Researcher: The target is an HTH cro/C1-type domain-containing protein from Alphaproteobacteria: MTPSQCRAARALVAMSQDRLAEASGVAKRTIASFEKEGRQPYERTIAALRDALESAGVEFIAENGGGAGVRLKNGVE

The starting nanobody, numbered sequentially along its chain, is: EVQLVESGGGLVQPGRSLTLSCAASGSISDSDGLGWYRQAPGKQRELVAAIIEDSTYYADSVKGRFTISRDNAKNSIYLQMNSLRPEDTALYYCARRKRSNPSRLYWGQGTQVTVSS

Folding the sequences together gives this model.
Amino acid sequence: MTPSQCRAARALVAMSQDRLAEASGVAKRTIASFEKEGRQPYERTIAALRDALESAGVEFIAENGGGAGVRLKNGVE
Amino acid sequence: EVQLVESGGGLVQPGRSLTLSCAASGSISDSDGLGWYRQAPGKQRELVAAIIEDSTYYADSVKGRFTISRDNAKNSIYLQMNSLRPEDTALYYCARRKRSNPSRLYWGQGTQVTVSS
Repeated sequence: MTPSQCRAARALVAMSQDRLAEASGVAKRTIASFEKEGRQPYERTIAALRDALESAGVEFIAENGGGAGVRLKNGVE
Repeated sequence: EVQLVESGGGLVQPGRSLTLSCAASGSISDSDGLGWYRQAPGKQRELVAAIIEDSTYYADSVKGRFTISRDNAKNSIYLQMNSLRPEDTALYYCARRKRSNPSRLYWGQGTQVTVSS
């Protein structure tokens, strides 16, 4: 999960950085630093953020010639 | 009742610019998830740009060319599209997820953008 994908996922599910911190157990300052493309968090920290966002209804799209992205899990918009 | 109405689409030549607007019927807040999607014929709808609070996202295909913005006083969301390419041709939709009702995603009817010489 990239910083850009994290920002997109939060917008898709209307989740503030504060709410993501609550849902993931990751400190808000860590989320803010990650999304600004600052310090790279540990892989387990990124996994916790991803898991919280996926539980809220986001699917992360791997890079496949078209770039990395996000969408809602059911694909129906 | 939430309604979204897009405008600003049209036929333009490659390299030109367009600004899409999306007027919301109710108040927009920084906590709302707002976005622009597009769907080309025969393709799935894809997220182009999104904004929540001060955080923005752009698809790689449009980064550096498109800018999403929000004007809460005007209840409007904008997509500034510069350096348009034929592959940007699509039906463009604005979308809103309200913080107060996150189970619902609201869509506009769409505005057509056609980039052709």

Modeller: All structures and binding outcomes here are computed predictions, not measurements.

Researcher: Would a variant with R to W at position 97, in CDR3, bind more weakly or more strongly?

Modeller: More weakly, the prediction says. Binder R97 hydrogen-bonds to the target's L12 backbone and lies against V13 and A14. With tryptophan no reliable pose emerges, so the rigid ring may fit poorly there.

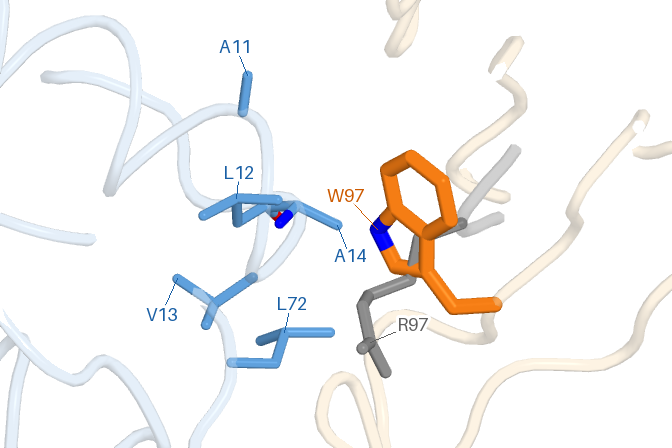
R to W at position 97 near target L12, V13 and A14, with the old side chain gray, the new orange and target residues blue. These views use one predicted model apiece and draw its polar contacts as dashes; some don't hold up in repeat predictions, and the text doesn't count them.

Researcher: Characterise the effect of S to A at position 55, in CDR2.

Modeller: Very favourable: predicted binding improves greatly, and this becomes the parent. Alanine still touches target R7 but gives up serine's hydrogen bond to target R10. The binder shifts, so its A50 meets target A11, its I52 reaches target S16, and its E53 hydrogen-bonds to the target's Q17 backbone. That seating apparently outweighs contacts lost by binder L47, T56 and Y57.

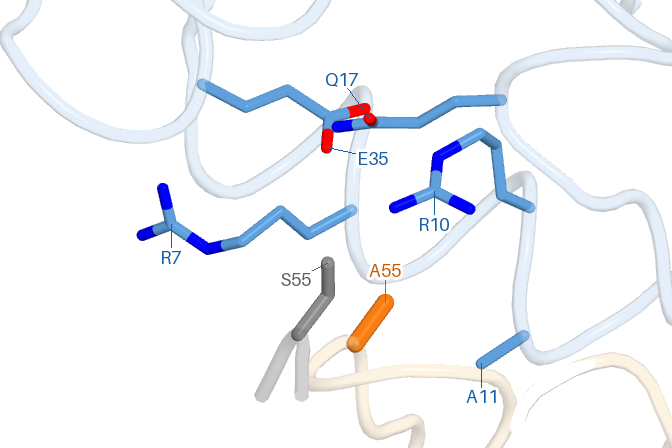
S to A at position 55, with target R7, R10 and Q17.

Researcher: Predict how D to E at position 54, A to T at 55 and R to Y at 99 together affect complex formation.

Modeller: It is predicted to be strongly disfavoured. Threonine hydrogen-bonds to target R10, the pose moves, and binder E53 loses its salt bridge to that arginine. Binder position 54 makes no lasting contact, and Y99 only grazes the target. Threonine is a suspect, but this variant does not isolate it.

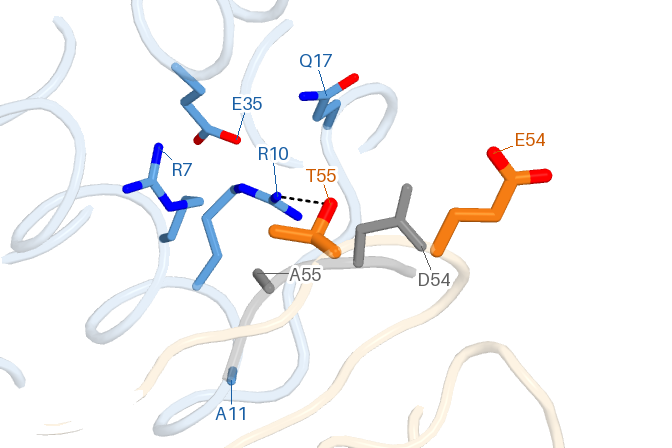
A to T at position 55 and D to E at 54, with target R7 and R10.

Researcher: Do I to N at position 52, Y to V at 57 and R to F at 97 favour binding or disfavour it?

Modeller: They heavily disfavour it in the model, leaving no dependable pose. In the parent, I52 covers target A11 and A14 through S16, Y57 covers target A8, A11, L12 and V70, and R97 touches target A14. Lost nonpolar packing is plausible, though the blame cannot be divided.

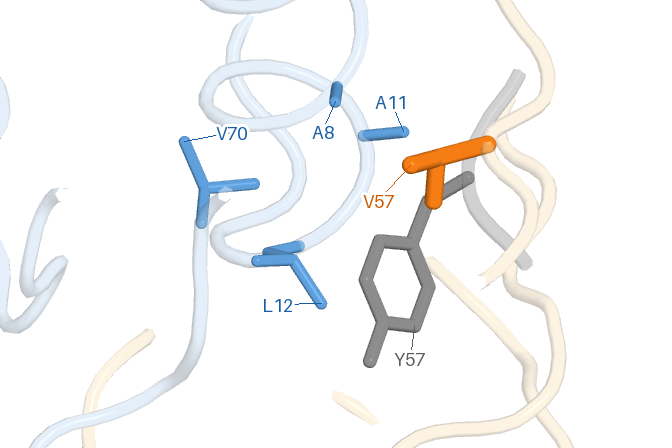
Y to V at position 57, with target A8, A11, L12 and V70.

Researcher: Would E to D at position 53, R to T at 104 and L to M at 105 make binding weaker or stronger than the parent's?

Modeller: Much weaker, by prediction. Aspartate keeps glutamate's contacts with target R10, S16 and Q17, and neither CDR3 position steadily touches the target before or after. The contacts do not explain this loss.

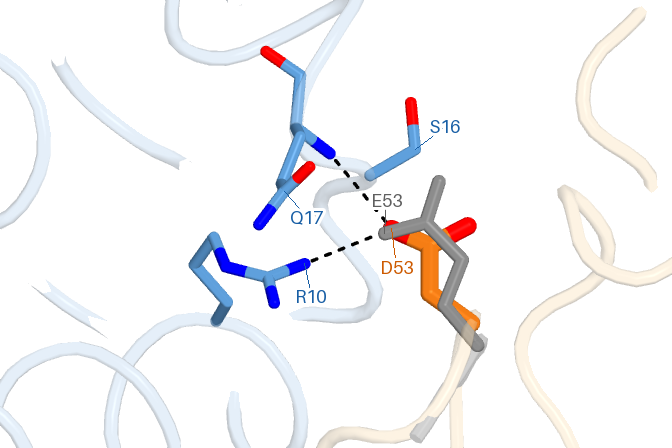
E to D at position 53, with target R10, S16 and Q17.

Researcher: What is the effect of Y to R at position 57?

Modeller: Very unfavourable: modelled binding suffers badly, and the binder cannot be placed with confidence. Tyrosine's ring lies on target A8, A11, L12 and V70, a nonpolar patch probably ill suited to a charged side chain.

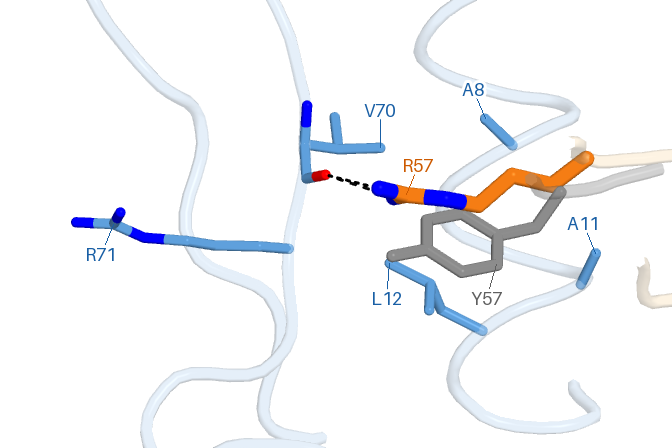
Y to R at position 57, with target A8, L12, V70 and R71.

Researcher: What does A to D at position 55 do to complex formation?

Modeller: It is predicted to hinder it greatly. Aspartate keeps the contact with target R7 and forms a salt bridge to target R10, but binder E53 loses its own as the pose shifts. The new charge also sits near target E35. Serine, threonine and aspartate all engage R10, and each seems to draw the binder out of the seating alanine allows.

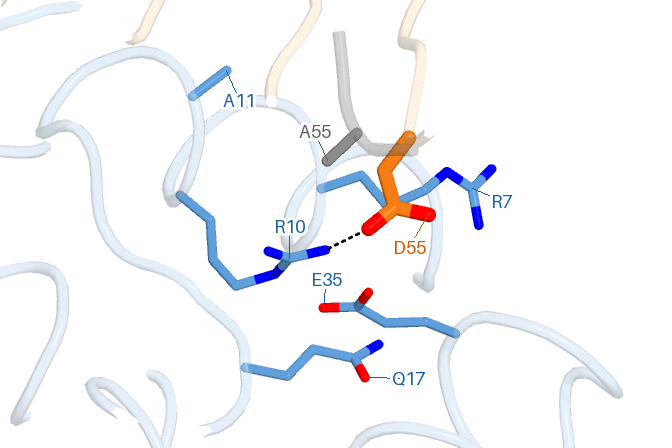
A to D at position 55, with target R7, R10 and E35.

Researcher: Does A to Y at position 50, in CDR2, favour binding or disfavour it?

Modeller: It sharply disfavours predicted binding. The binder's alanine sits against target A11, and tyrosine yields no trustworthy pose, suggesting too little room for a ring.

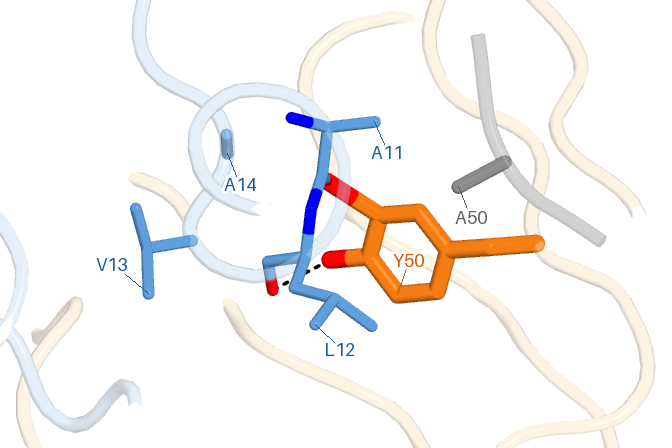
A to Y at position 50, with target A11 through A14.

Researcher: Would the variant with E to A at position 53 bind more weakly or more strongly?

Modeller: Far more weakly is the expectation, and no clear pose is found. A methyl group cannot replace glutamate's salt bridge to target R10 or its hydrogen bond to the target's Q17 backbone, which probably anchor CDR2.

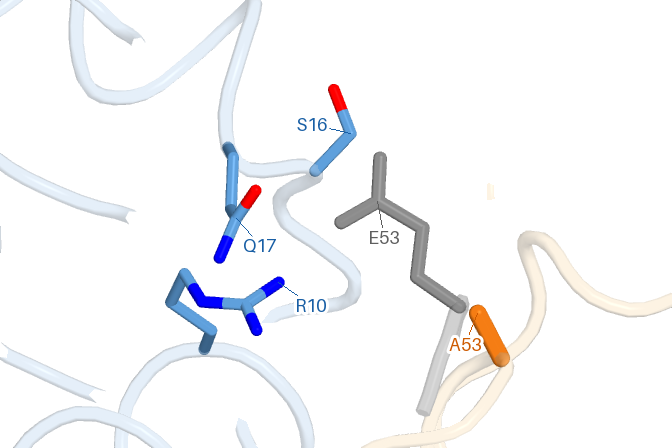
E to A at position 53, with target R10, S16 and Q17.

Researcher: Characterise D to E at position 54 with A to D at 55 and R to E at 99.

Modeller: Very unfavourable: computed binding falls steeply, with no settled pose. The parent's D54 has no steady partner, its A55 touches target R7, and its R99 brushes target R19. Aspartate at 55 is already damaging alone, so the other replacements' effects remain unclear.

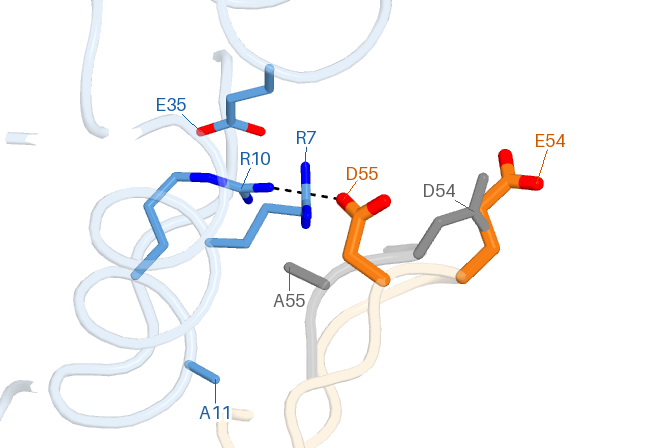
A to D at position 55 and D to E at 54, with target R7, R10 and E35.

Researcher: Predict the outcome of R to Y at position 99 alone.

Modeller: Complex formation is predicted to be favoured, and this is the new parent. Arginine only skims target R19, a like charge. Tyrosine rests against target S16 and R19 and makes a backbone hydrogen bond to R19, though binder R97 leaves target A14. A neutral ring probably suits that neighbour better, a benefit hidden in the earlier combination.

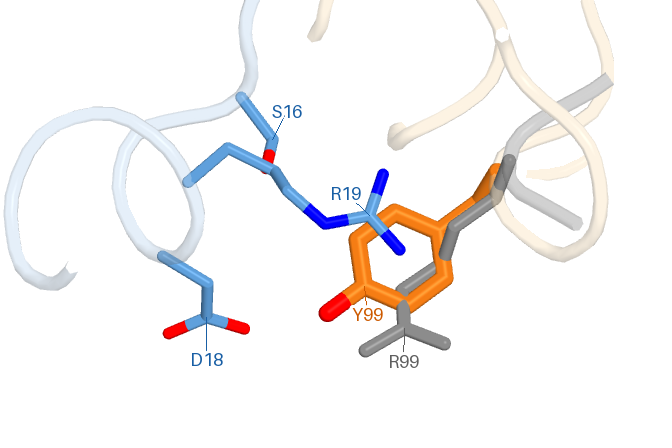
R to Y at position 99, with target S16, D18 and R19.

Researcher: Do I to V at position 52, E to D at 53 and Y to E at 99 favour binding or disfavour it?

Modeller: They are predicted to disfavour it strongly. The smaller valine loses target A14, while aspartate retains the salt bridge to target R10. Glutamate keeps the backbone hydrogen bond but forfeits tyrosine's packing and brings negative charge near target D18. Any of these replacements could contribute.

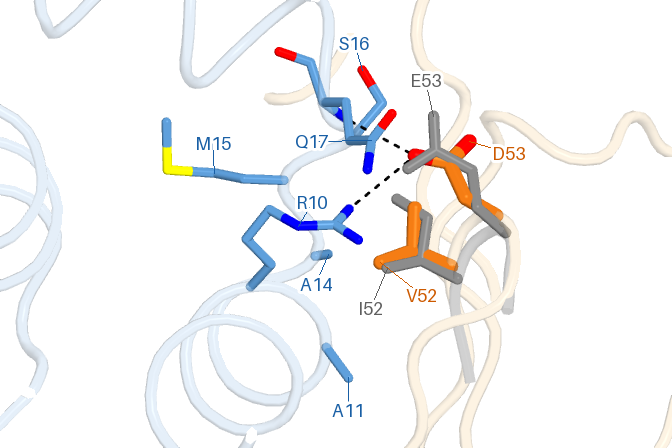
I to V at position 52 and E to D at 53, with target R10, A14 and Q17.

Researcher: Would K to L at position 98, R to Y at 104 and L to P at 105 weaken or strengthen binding?

Modeller: Strengthen it, by prediction, so all three join the parent. None of these CDR3 positions holds a target contact before or after, but binder R97 regains target A14 and binder P102 meets target R19. The gain may come indirectly, through loop shape.

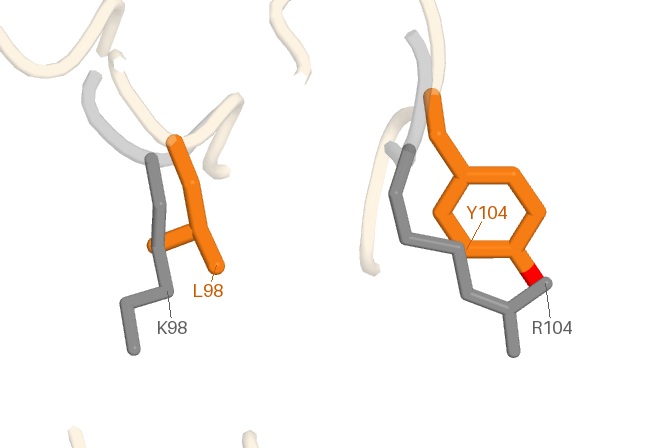
K to L at position 98 and R to Y at 104, with no target residue near enough to draw.

Researcher: What is the effect of I to L at position 52, Y to E at 99 and S to T at 100?

Modeller: Unfavourable: predicted binding suffers. Leucine, branched differently, loses target R10 and A11. Glutamate again sacrifices ring packing and approaches target D18, while threonine, like serine, just brushes target R19. The first two are likelier causes, but neither is isolated.

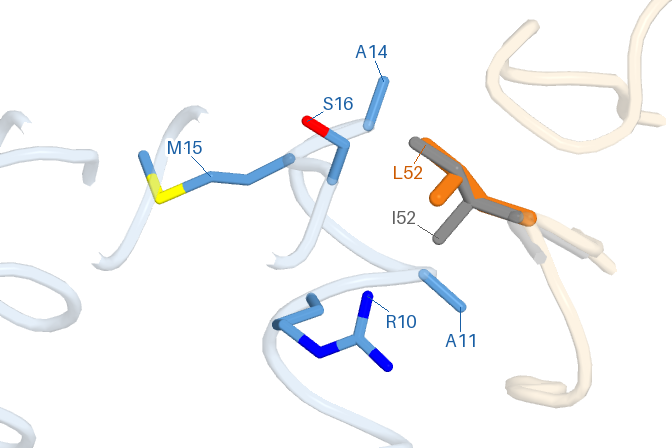
I to L at position 52, with target R10, A11, A14, M15 and S16.

Researcher: How does P to L at position 102 affect complex formation?

Modeller: It is predicted to be disfavoured. Proline lies against target R19, whereas leucine meets target V13. Binder R97 gains hydrogen bonds to the target backbone, but binder A50 loses target A11 and binder Y99 trades target S16 for M15. The loop seems to settle less usefully.

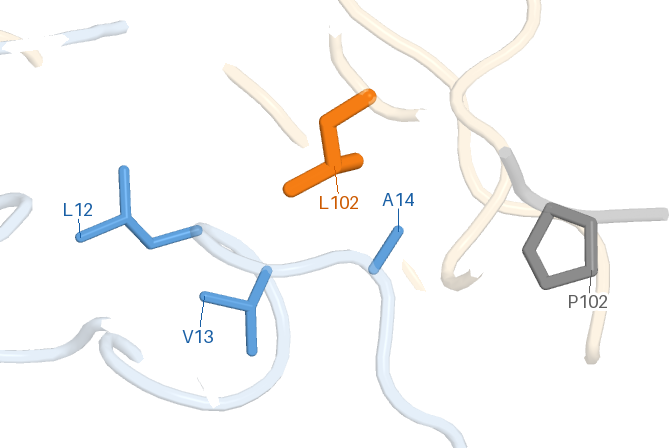
P to L at position 102 near target L12, V13 and A14, with the old binder laid onto the new pose.

Researcher: Does P to N at position 102 favour binding or disfavour it?

Modeller: Disfavours it, in the model. Asparagine loses target R19 and finds no steady partner, while the other contacts rearrange as with leucine. Similar results from polar and nonpolar replacements point to the loss of proline itself.

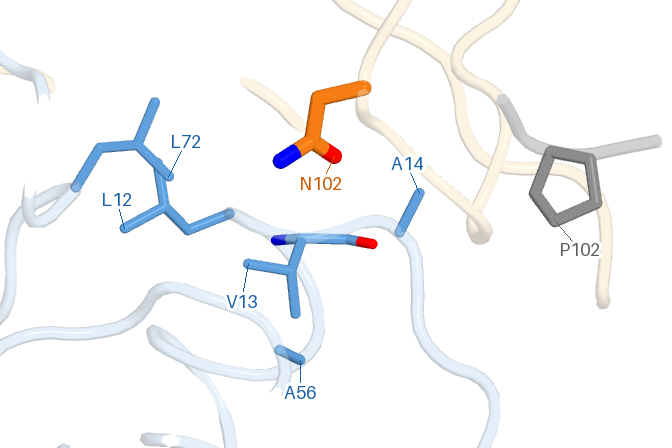
P to N at position 102 near target L12, V13 and A14, with the old binder overlaid on the new pose.

Researcher: Would G to S at position 33, in CDR1, make binding weaker or stronger?

Modeller: Probably neither; predicted binding is roughly equal, and the parent stays. Serine presses against target A14, which glycine hardly reaches, but binder R97 loses that same contact. The changes may cancel.

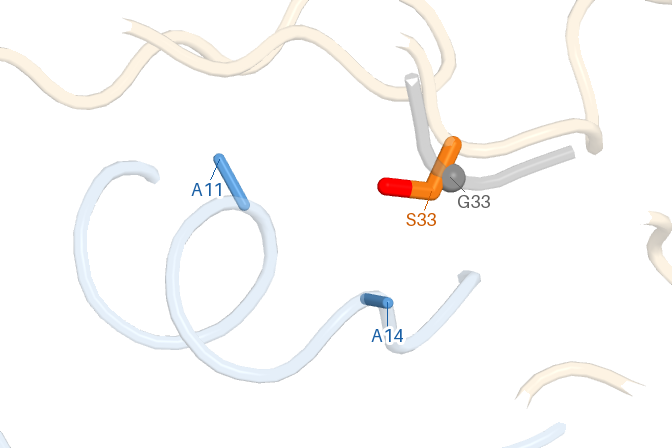
G to S at position 33, with target A11 and A14.

Researcher: Characterise the effect of P to D at position 102.

Modeller: Unfavourable: computed binding declines. Despite its opposite charge, aspartate does not keep proline's contact with target R19, and binder Y99 again swaps target S16 for M15. Proline's rigidity may help position the loop.

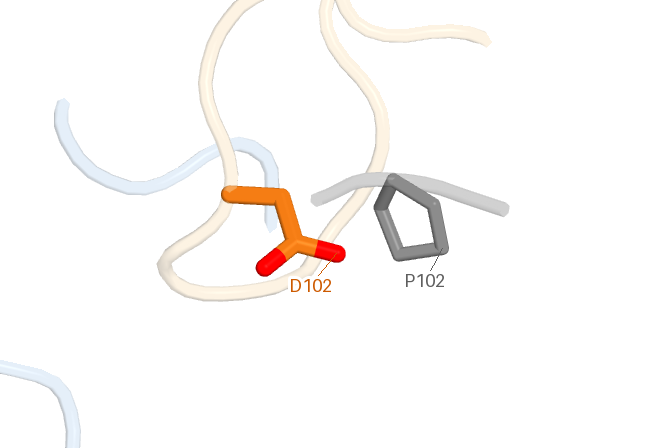
P to D at position 102, with the old binder laid onto the new pose and no target residue near enough to draw.

Researcher: Which design is best overall?

Modeller: The one carrying S to A at position 55, K to L at 98, R to Y at 99, R to Y at 104 and L to P at 105. It is predicted to bind far better than the starting nanobody, with a confidently modelled interface: EVQLVESGGGLVQPGRSLTLSCAASGSISDSDGLGWYRQAPGKQRELVAAIIEDATYYADSVKGRFTISRDNAKNSIYLQMNSLRPEDTALYYCARRLYSNPSYPYWGQGTQVTVSS

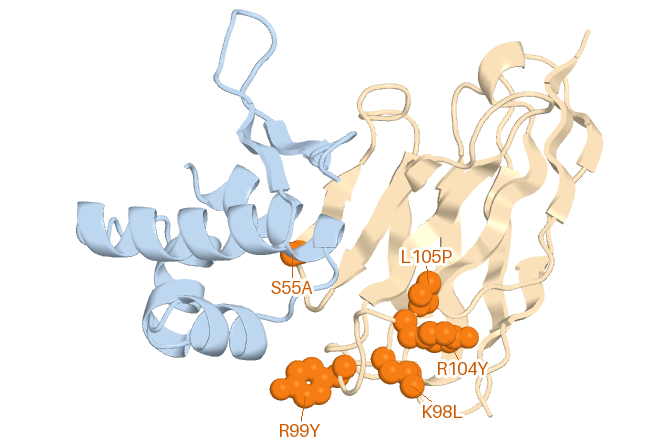
The final complex, with the target pale blue, the binder pale orange and side chains that differ from the start as orange spheres.

Researcher: What does this target want from a binder?

Modeller: The predictions favour a closely fitted CDR2: small A50 against target A11, branched I52 across target R10, A11 and A14 through S16, and aromatic Y57 on the nonpolar patch around target L12. Binder E53 supplies the charge for target R10, while position 55 does best as small, nonpolar alanine.

In CDR3, they favour R97 beside target A14, and Y99 and P102 against target R19, with binder L98, Y104 and P105 helping as a group. They argue against bulky rings at binder positions 50 and 97, removing the acid at 53, polar partners for target R10 at 55, arginine at 57, replacing proline at 102 and, less certainly, an acid at 99 near target D18.